The target was the polymerase beta nucleotidyltransferase domain-containing protein from Vulcanisaeta.

Target sequence: MNACSEQCLRVLGVVRGVITNNYYKDFIQFAVLYGSLVYGVFGPLSDVDIAVLFRDDVNVIDVLPMFISDLALALGVPEDGVDVAVLNDPLLPFEVRFRALAQGVPVYIGDRGVFIREVVRAVSLYGDYQVFLRVNGFNELIRRRVGELRGSTR

Starting minibinder sequence: DLEGLSDEELQALLERFKLGVQAARNWAFYYIYLGDDDDDDDEDDDLFEEFIDEQLEERRRALRRVKDSDAREELREMIEELEEIRDALRAAR

Structure prediction before any mutation:
């Protein structure tokens, strides 16, 4: 049972080391890898995508630049090759939150109860939302207006 | 569109079920290969197993209702994988 390719495992080990060998484990509820490293084609121009839920009492604005810098250094990439999605941000798009939580591979879990509840919520909401859209048909009209239909719709 | 809605509902259900299996697989990977080193508190491990049991129950319930043979085979494969994941988690405890 292998959720993560050999390259994914190497990146996971590096990111886990940054979190656990530094102060970040005291700030982080959990962290996951997602994106092309996990479920896509990872290449030289691909970002390393990480999603993090910080503790509520953490000043993310102060911590995040140091975290990105430390990750980039440890990974041997430029800072713009590391993308950290902050799950605390209520403005984070739902699709990013979903891909991280339902399809991501955990790197570090400081609070398993918090992590499980977030994953369960994301999987349940995504499934219910997709059924609602298909059954009601109203979103077909909205999708046509914004031109975002996938596949062979009008 | 009565029959189209039924097919759409089935497709959405199978997609949700596949995502739940993927999440379970990723949790098992973390627990088995990266997990807590010497935490003897099993309360959080019970949460992982409870999630797996809920996933199994949902798919078994669906298997009793779904008639389409391809969908039934997908459900059986998911159940088998979830059972393997559960067994691996129990063996690692």
């Amino acid at each position: 049972m292998n959720a993560c390719s050999e390259q994914c495992l190497r990146v996971l080990g590096v990111v886990r080391g940054v979190i656990t060998n530094n102060y970040y484990k005291d700030f982080i509820q959990f962290a996951v890898l997602y994106g092309s490293l996990v479920y896509g084609v990872f290449g030289p121009l691909s970002d390393v995508d990480i999603a993090v839920l910080f503790r509520d009492d953490v000043n993310v604005i102060d911590v995040l630049p140091m975290f990105i810098s430390d990750l980039a250094l440890a990974l041997g990439v430029p800072e713009d090759g590391v993308d950290v999605a902050v799950l605390n941000d209520p403005l984070l798009p739902f699709e990013v939150r979903f891909r991280a939580l339902a399809q991501g591979v955990p790197v570090y879990i400081g609070d398993r109860g918090v992590f499980i509840r977030e994953v369960v919520r994301a999987v349940s909401l995504y499934g219910d939302y997709q059924v609602f859209l298909r059954v009601n048909g109203f979103n077909e009209l909205i999708r046509r207006r914004v031109g975002e239909l996938r596949g062979s719709t009008r | 569109d009565l029959e189209g809605l039924s097919d759409e509902e089935l497709q959405a259900l199978l997609e949700r079920f596949k995502l739940g299996v993927q999440a379970a697989r990723n949790w098992a990977f973390y627990y088995i290969y990266l997990g807590d080193d010497d935490d003897d508190d099993d309360e959080d491990d019970d949460l992982f197993e409870e999630f797996i049991d809920e996933q199994l129950e949902e798919r078994r319930r669906a298997l009793r209702r779904v008639k389409d043979s391809d969908a039934r085979e997908e459900l059986r494969e998911m159940i088998e994988e979830l059972e393997e994941i559960r067994d691996a988690l129990r063996a690692a405890r």

All structures and binding effects described here were predicted computationally, and none was measured experimentally.

## Variant 1: Leu19Ile

Leu19, in helix 1 of the binder, was replaced by isoleucine. Its original contacts could not be assigned, because the starting design had no reliable placement on the target. The predicted effect of Leu19Ile on target engagement was an improvement, and this variant became the reference.

Ile19 packed against target Phe98 and Tyr126. Isoleucine is as hydrophobic as leucine but branches closer to the backbone, so its shape may have fitted these two aromatic residues better.

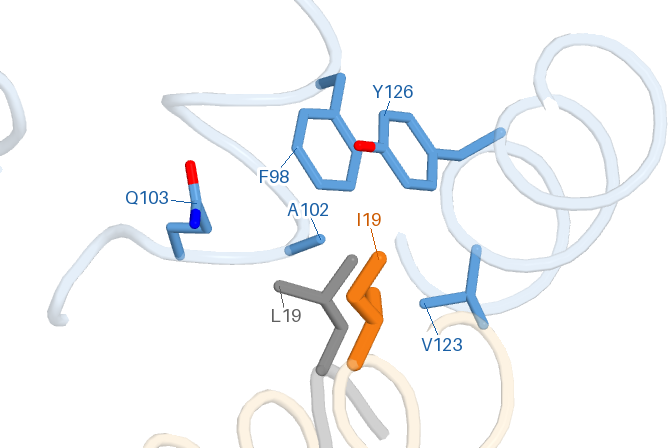
Leu19Ile, with the old binder side chain in gray, the new one in orange, and target Phe98, Ala102, Gln103, Val123 and Tyr126 in blue. Dashes in these pictures mark polar contacts in a single prediction; the text follows the consensus of the predictions, so the two can differ.

## Variant 2: Asp7Glu/Glu8Thr/Leu34Asn

In binder helix 1, Asp7 had no persistent target contact and Glu8 grazed target Arg134, while Leu34 lay against target Leu12 and hydrogen-bonded through its backbone to target Arg16. Following Asp7Glu/Glu8Thr/Leu34Asn, the modelled complex showed severely impaired binding, and the reference was retained.

The variant could not be placed reliably. A polar asparagine facing target Leu12 was a plausible cause, although the three changes were not separated.

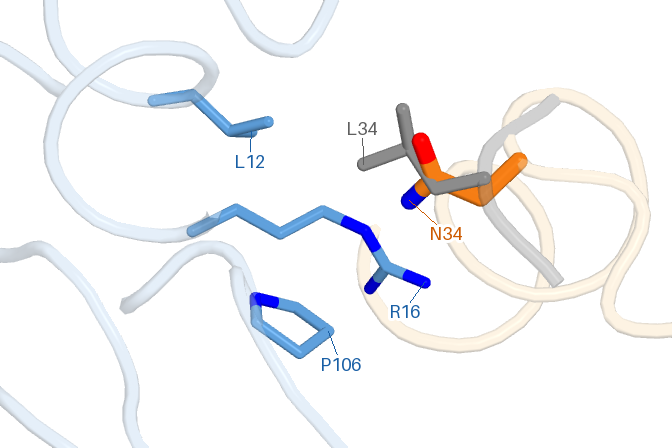
Binder change Leu34Asn beside target Leu12, Arg16 and Pro106.

## Variant 3: Phe51Met

Phe51, in binder helix 2, rested on target Val120. For the Phe51Met variant, predicted affinity fell sharply relative to the reference, and the change was discarded.

No dependable bound arrangement emerged. Since methionine is also hydrophobic, the result suggested that the broad, rigid ring mattered, either for covering the valine or for supporting the binder's fold.

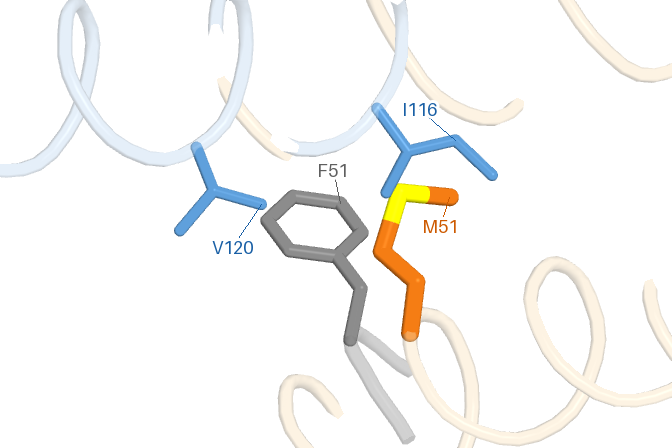
Binder change Phe51Met with target Ile116 and Val120.

## Variant 4: Tyr30Met/Asp39Glu/Leu47Phe

Binder Tyr30, in helix 1, lay along the target strand from Pro106 to Ile109 and hydrogen-bonded to target Arg16 and the Ile109 backbone. Binder loop residue Asp39 brushed target Arg112, and Leu47 in helix 2 contacted target Ile116. Our calculations indicated that Tyr30Met/Asp39Glu/Leu47Phe strongly disfavored complex formation, so the reference stood.

The binder's position became uncertain. Losing the tyrosine's ring and hydroxyl probably contributed, but crowding by the larger Phe47 could not be excluded.

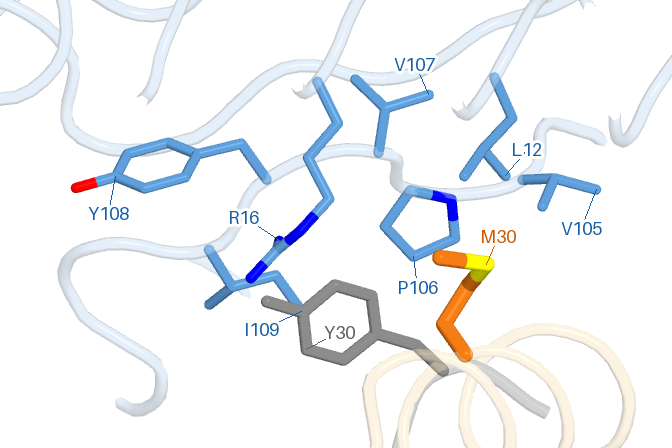
Binder change Tyr30Met with target Leu12, Arg16 and Val105 through Ile109.

## Variant 5: Tyr30Phe

The binder was changed by Tyr30Phe, which kept the ring that lay on the target strand and removed the hydroxyl that bonded to target Arg16 and Ile109. What followed for predicted binding was impairment, and the change was not kept.

Phe30 had no assignable contacts because the complex was poorly defined. As only the hydroxyl differed, its hydrogen bonding appeared to help hold the binder against the strand.

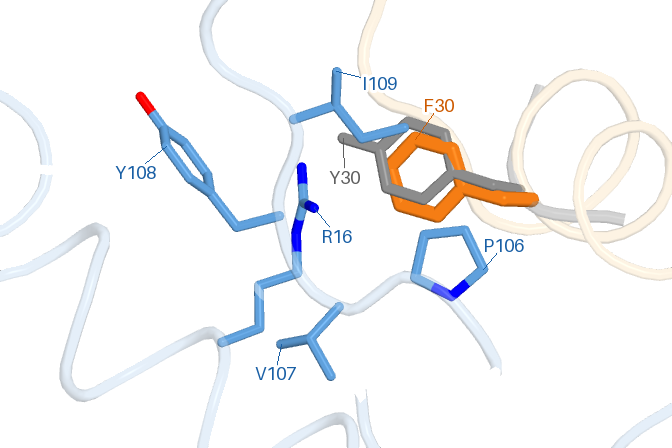
Binder change Tyr30Phe near target Arg16 and Pro106 through Ile109.

## Variant 6: Asn26Asp

Asn26, in binder helix 1, hydrogen-bonded to the backbone of target Gln103 and Gly104 and touched target Val105. The computed effect of Asn26Asp on target engagement was a large reduction, leaving the reference in place.

No trustworthy binding mode was found. Aspartate has nearly the same shape as asparagine but cannot donate hydrogen bonds from its side chain, and its negative charge was probably unfavorable beside backbone carbonyls.

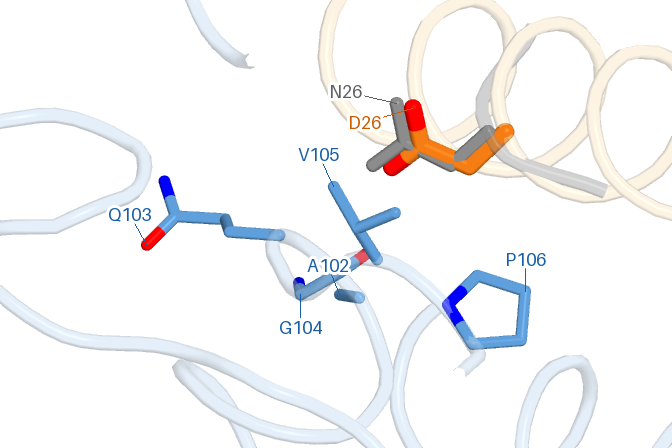
Binder change Asn26Asp alongside target Ala102 through Pro106.

## Variant 7: Glu15Trp

Glu15, in binder helix 1, made only marginal contact with target Tyr126 and Gln130. Following Glu15Trp, the complex showed weaker predicted binding than the reference, and glutamate was retained.

The variant lacked a convincing orientation on the target. The bulky indole may have been hard to accommodate, but the faint original contacts did not explain the loss.

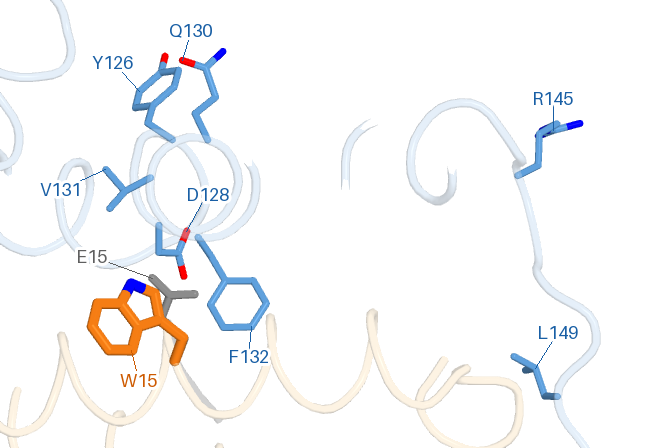
Binder change Glu15Trp among target residues including Tyr126, Gln130, Val131 and Phe132.

## Variant 8: Ala12Asp/Gln22Glu/Ala23Ile

Along binder helix 1, Ala12 touched target Arg134, Gln22 lay against target Gln103, and Ala23 just reached target Ala102, Val119 and Val123. For the Ala12Asp/Gln22Glu/Ala23Ile variant, computed affinity fell far below that of the reference, and all three changes were dropped.

New contacts could not be established. Isoleucine may have overfilled the space around position 23, or the two added negative charges may have been unfavorable; neither possibility was tested alone.

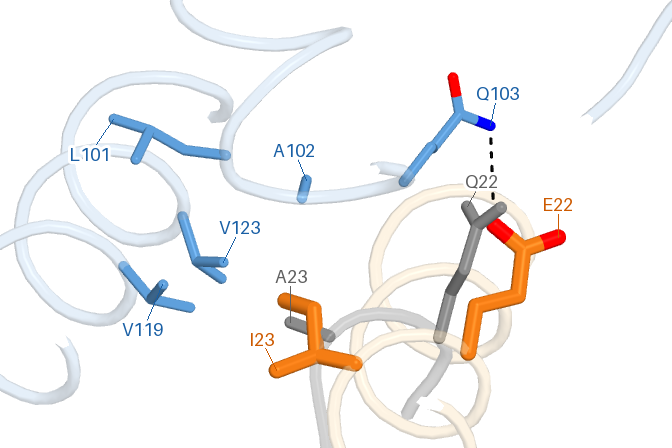
Binder changes Gln22Glu/Ala23Ile with target Leu101, Ala102, Gln103, Val119 and Val123.

## Variant 9: Tyr30Thr/Phe48Met/Phe51Leu

Binder Tyr30 engaged the target strand and Arg16, while Phe48 and Phe51 in binder helix 2 covered target Ile116 and Val120, respectively. Our calculations indicated that Tyr30Thr/Phe48Met/Phe51Leu greatly disfavored association, and the reference was kept.

With three aromatic rings removed, the binder had no well-defined position. Reduced packing on both the target strand and helix was a likely reason, consistent with the single changes at positions 30 and 51. The contribution of Phe48Met remained unknown.

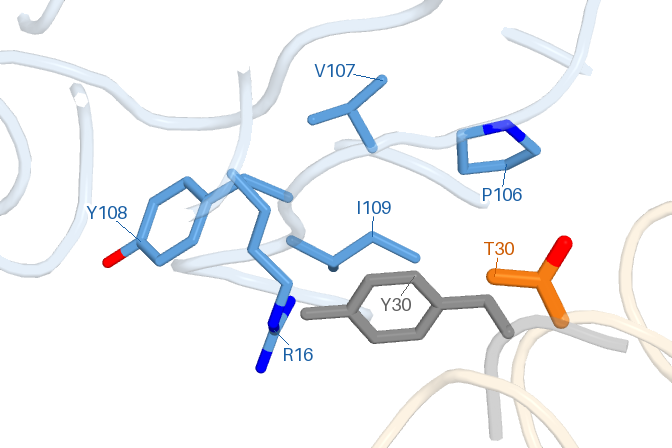
Binder change Tyr30Thr opposite target Arg16 and Pro106 through Ile109.

## Variant 10: Arg16Gly

The binder was changed by Arg16Gly, removing a helix 1 side chain that lay against target Gly127. The result was enhanced predicted binding, and this design, which also carried Ile19, became the reference.

Binder Gly16 made no lasting target contact, but binder Glu9 now touched target Val135. Glycine usually destabilizes helices, so the benefit may have come from removing a bulky, charged group and letting helix 1 settle differently.

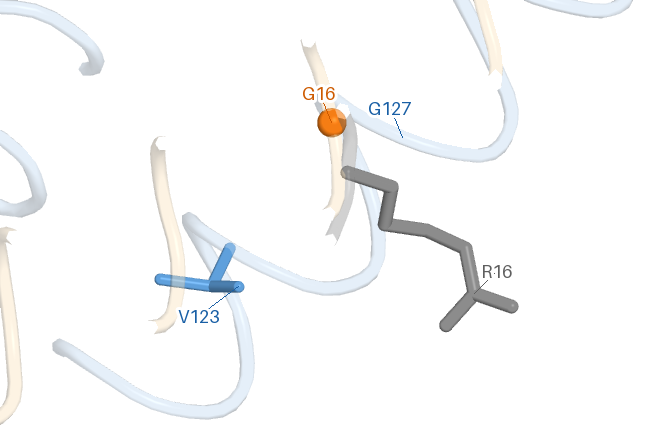
Binder change Arg16Gly near target Val123 and Gly127.

## Variant 11: Ile19Phe

In the new reference, binder Ile19 contacted target Tyr126. The modelled effect of Ile19Phe on target engagement was an improvement, and the change was carried forward.

Phe19 kept the contact with target Tyr126 and also reached target Gln103. Its larger, flat side chain probably filled this partly aromatic site more fully than either isoleucine or leucine.

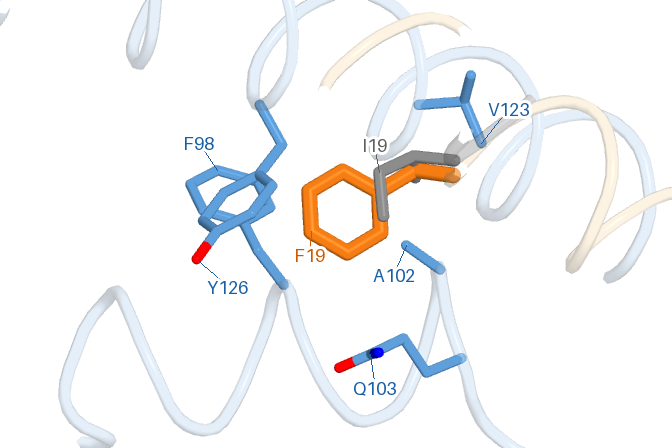
Binder change Ile19Phe with target Phe98, Ala102, Gln103, Val123 and Tyr126.

## Variant 12: Tyr30Ser

Binder Tyr30 still spanned target Pro106 through Ile109, with hydrogen bonds to target Arg16 and the Ile109 backbone. Following Tyr30Ser, predicted binding was greatly impaired, and the reference was unchanged.

Ser30 touched only target Pro106 and hydrogen-bonded to its backbone. Binder Phe29 and Tyr33 gained contacts with target Cys4 and Leu9, respectively, which apparently did not compensate. A hydroxyl thus seemed insufficient without the reach and surface of the ring.

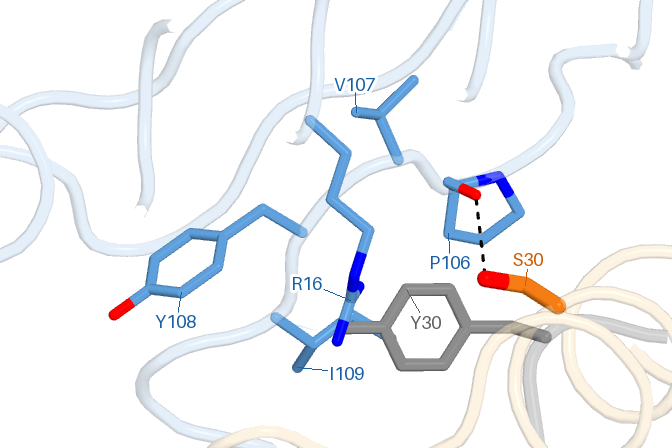
Binder change Tyr30Ser beside target Arg16 and Pro106 through Ile109.

## Variant 13: Arg25Ser

Arg25, in binder helix 1, skimmed Met1 and Asn2 at the target's N-terminus. For the Arg25Ser variant, expected affinity fell relative to the reference, and arginine was kept.

Ser25 and binder Glu81 both contacted target Met1, but binder Ile85 lost its contact with that residue, and binder Phe29 lost target Ala3. The arginine may therefore have helped indirectly, by supporting a better arrangement around the target's N-terminus.

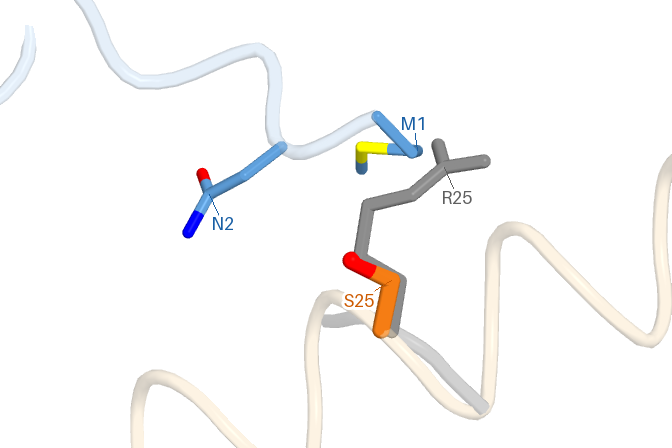
Binder change Arg25Ser with target Met1 and Asn2.

## Variant 14: Glu9Trp

Glu9, near the start of binder helix 1, no longer had a consistent target contact in the current reference. Our calculations indicated that Glu9Trp disfavored complex formation, and it was not adopted.

Trp9 packed against target Val131, while binder Ala12 lost contact with target Arg134. The indole may have gained its hydrophobic contact at the cost of displacing this end of the helix.

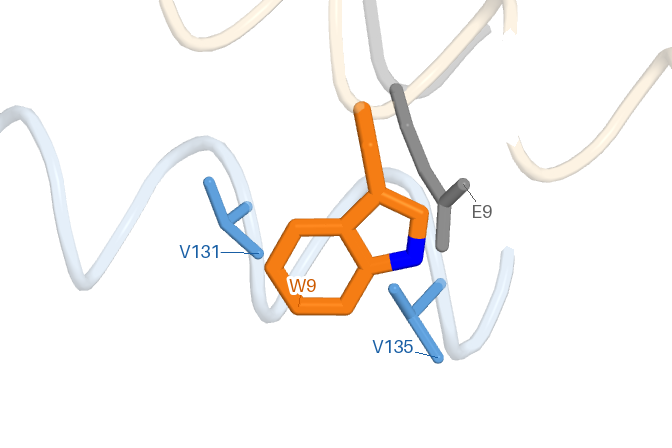
Binder change Glu9Trp near target Val131 and Val135.

## Variant 15: Trp27Tyr/Asp39Pro/Asp41Ser

The binder was changed by Trp27Tyr/Asp39Pro/Asp41Ser. Trp27, in helix 1, had packed against target Ile109, Phe115 and Ile116; in the binder loop, Asp39 had grazed target Arg112 and Asp41 had no regular target partner. A large enhancement of predicted binding followed, and this variant became the reference.

Tyr27 preserved the hydrophobic contacts and added a hydrogen bond to target Arg112. Pro39 still only grazed that arginine, and Ser41 remained unengaged. Binder Tyr30 lost its hydrogen bond to target Arg16, and binder Ile85 lost contact with target Met1. The new hydrogen bond was a plausible source of the gain, but a stiffer, less acidic loop could also have helped, and no change was isolated.

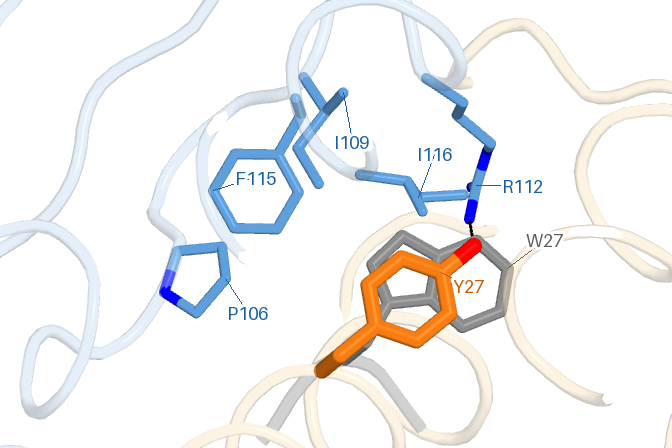
Binder change Trp27Tyr with target Pro106, Ile109, Arg112, Phe115 and Ile116.

## Variant 16: Tyr30Ser

Tyr30Ser was applied to the updated reference, where binder Tyr30 lay along target Pro106 through Ile109 and hydrogen-bonded to the Ile109 backbone. The predicted effect on target engagement was a reduction, and tyrosine was retained.

Ser30 contacted only target Pro106. Binder Glu15 and Asp36 formed salt bridges with target Arg134 and Arg112, respectively, and binder Phe29 reached target Val105. These additions apparently could not replace the tyrosine's hold on the strand, which seemed important even without the bond to target Arg16.

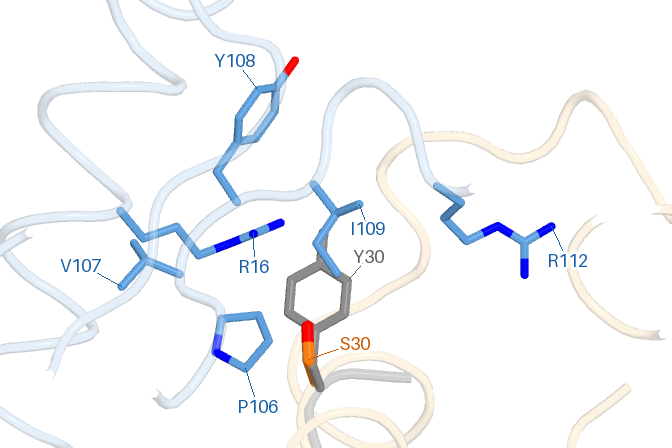
Binder change Tyr30Ser with target Arg16, Pro106 through Ile109, and Arg112.

## Final design and interface preferences

Variant 15 was the best design overall, differing from the start by Arg16Gly/Leu19Phe/Trp27Tyr/Asp39Pro/Asp41Ser. Its predicted binding was far better than that of the starting design, and its interface was modelled with confidence.

Final sequence: DLEGLSDEELQALLEGFKFGVQAARNYAFYYIYLGDDDPDSDEDDDLFEEFIDEQLEERRRALRRVKDSDAREELREMIEELEEIRDALRAAR

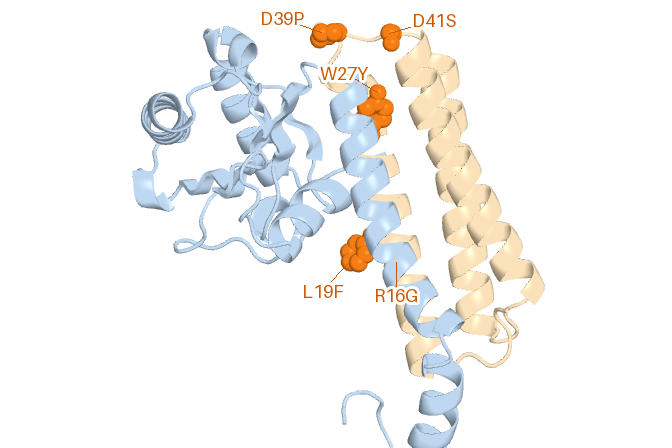
The whole final complex, with the target in pale blue, the binder in pale orange, and side chains that differ from the start as orange spheres.

The predictions favored an interface carried mainly by binder helix 1. Position 30 called for tyrosine, whose ring covered the target strand while its hydroxyl reached the Ile109 backbone. Position 26 suited a neutral amide able to bond to the backbone of target Gln103 and Gly104. Phenylalanine was the best residue tried at position 19, against target Phe98, Gln103 and Tyr126. Tyrosine at position 27 combined hydrophobic packing with a bond to target Arg112, although it was tested only together with the loop changes.

In binder helix 2, the predictions preferred phenylalanine to methionine at position 51, over target Val120 and Val123. Evidence for keeping binder Ala23 small and retaining the hydrophobic Leu34, Leu47 and Phe48 came only from combined changes. Elsewhere on the binder, glycine was preferred to arginine at position 16, and arginine to serine at position 25.

The predictions argued against removing either the ring or the hydroxyl of binder Tyr30, placing a negative charge at position 26, or adding tryptophan at the peripheral positions 9 and 15. New contacts at the edges did not make up for weakening the central ones.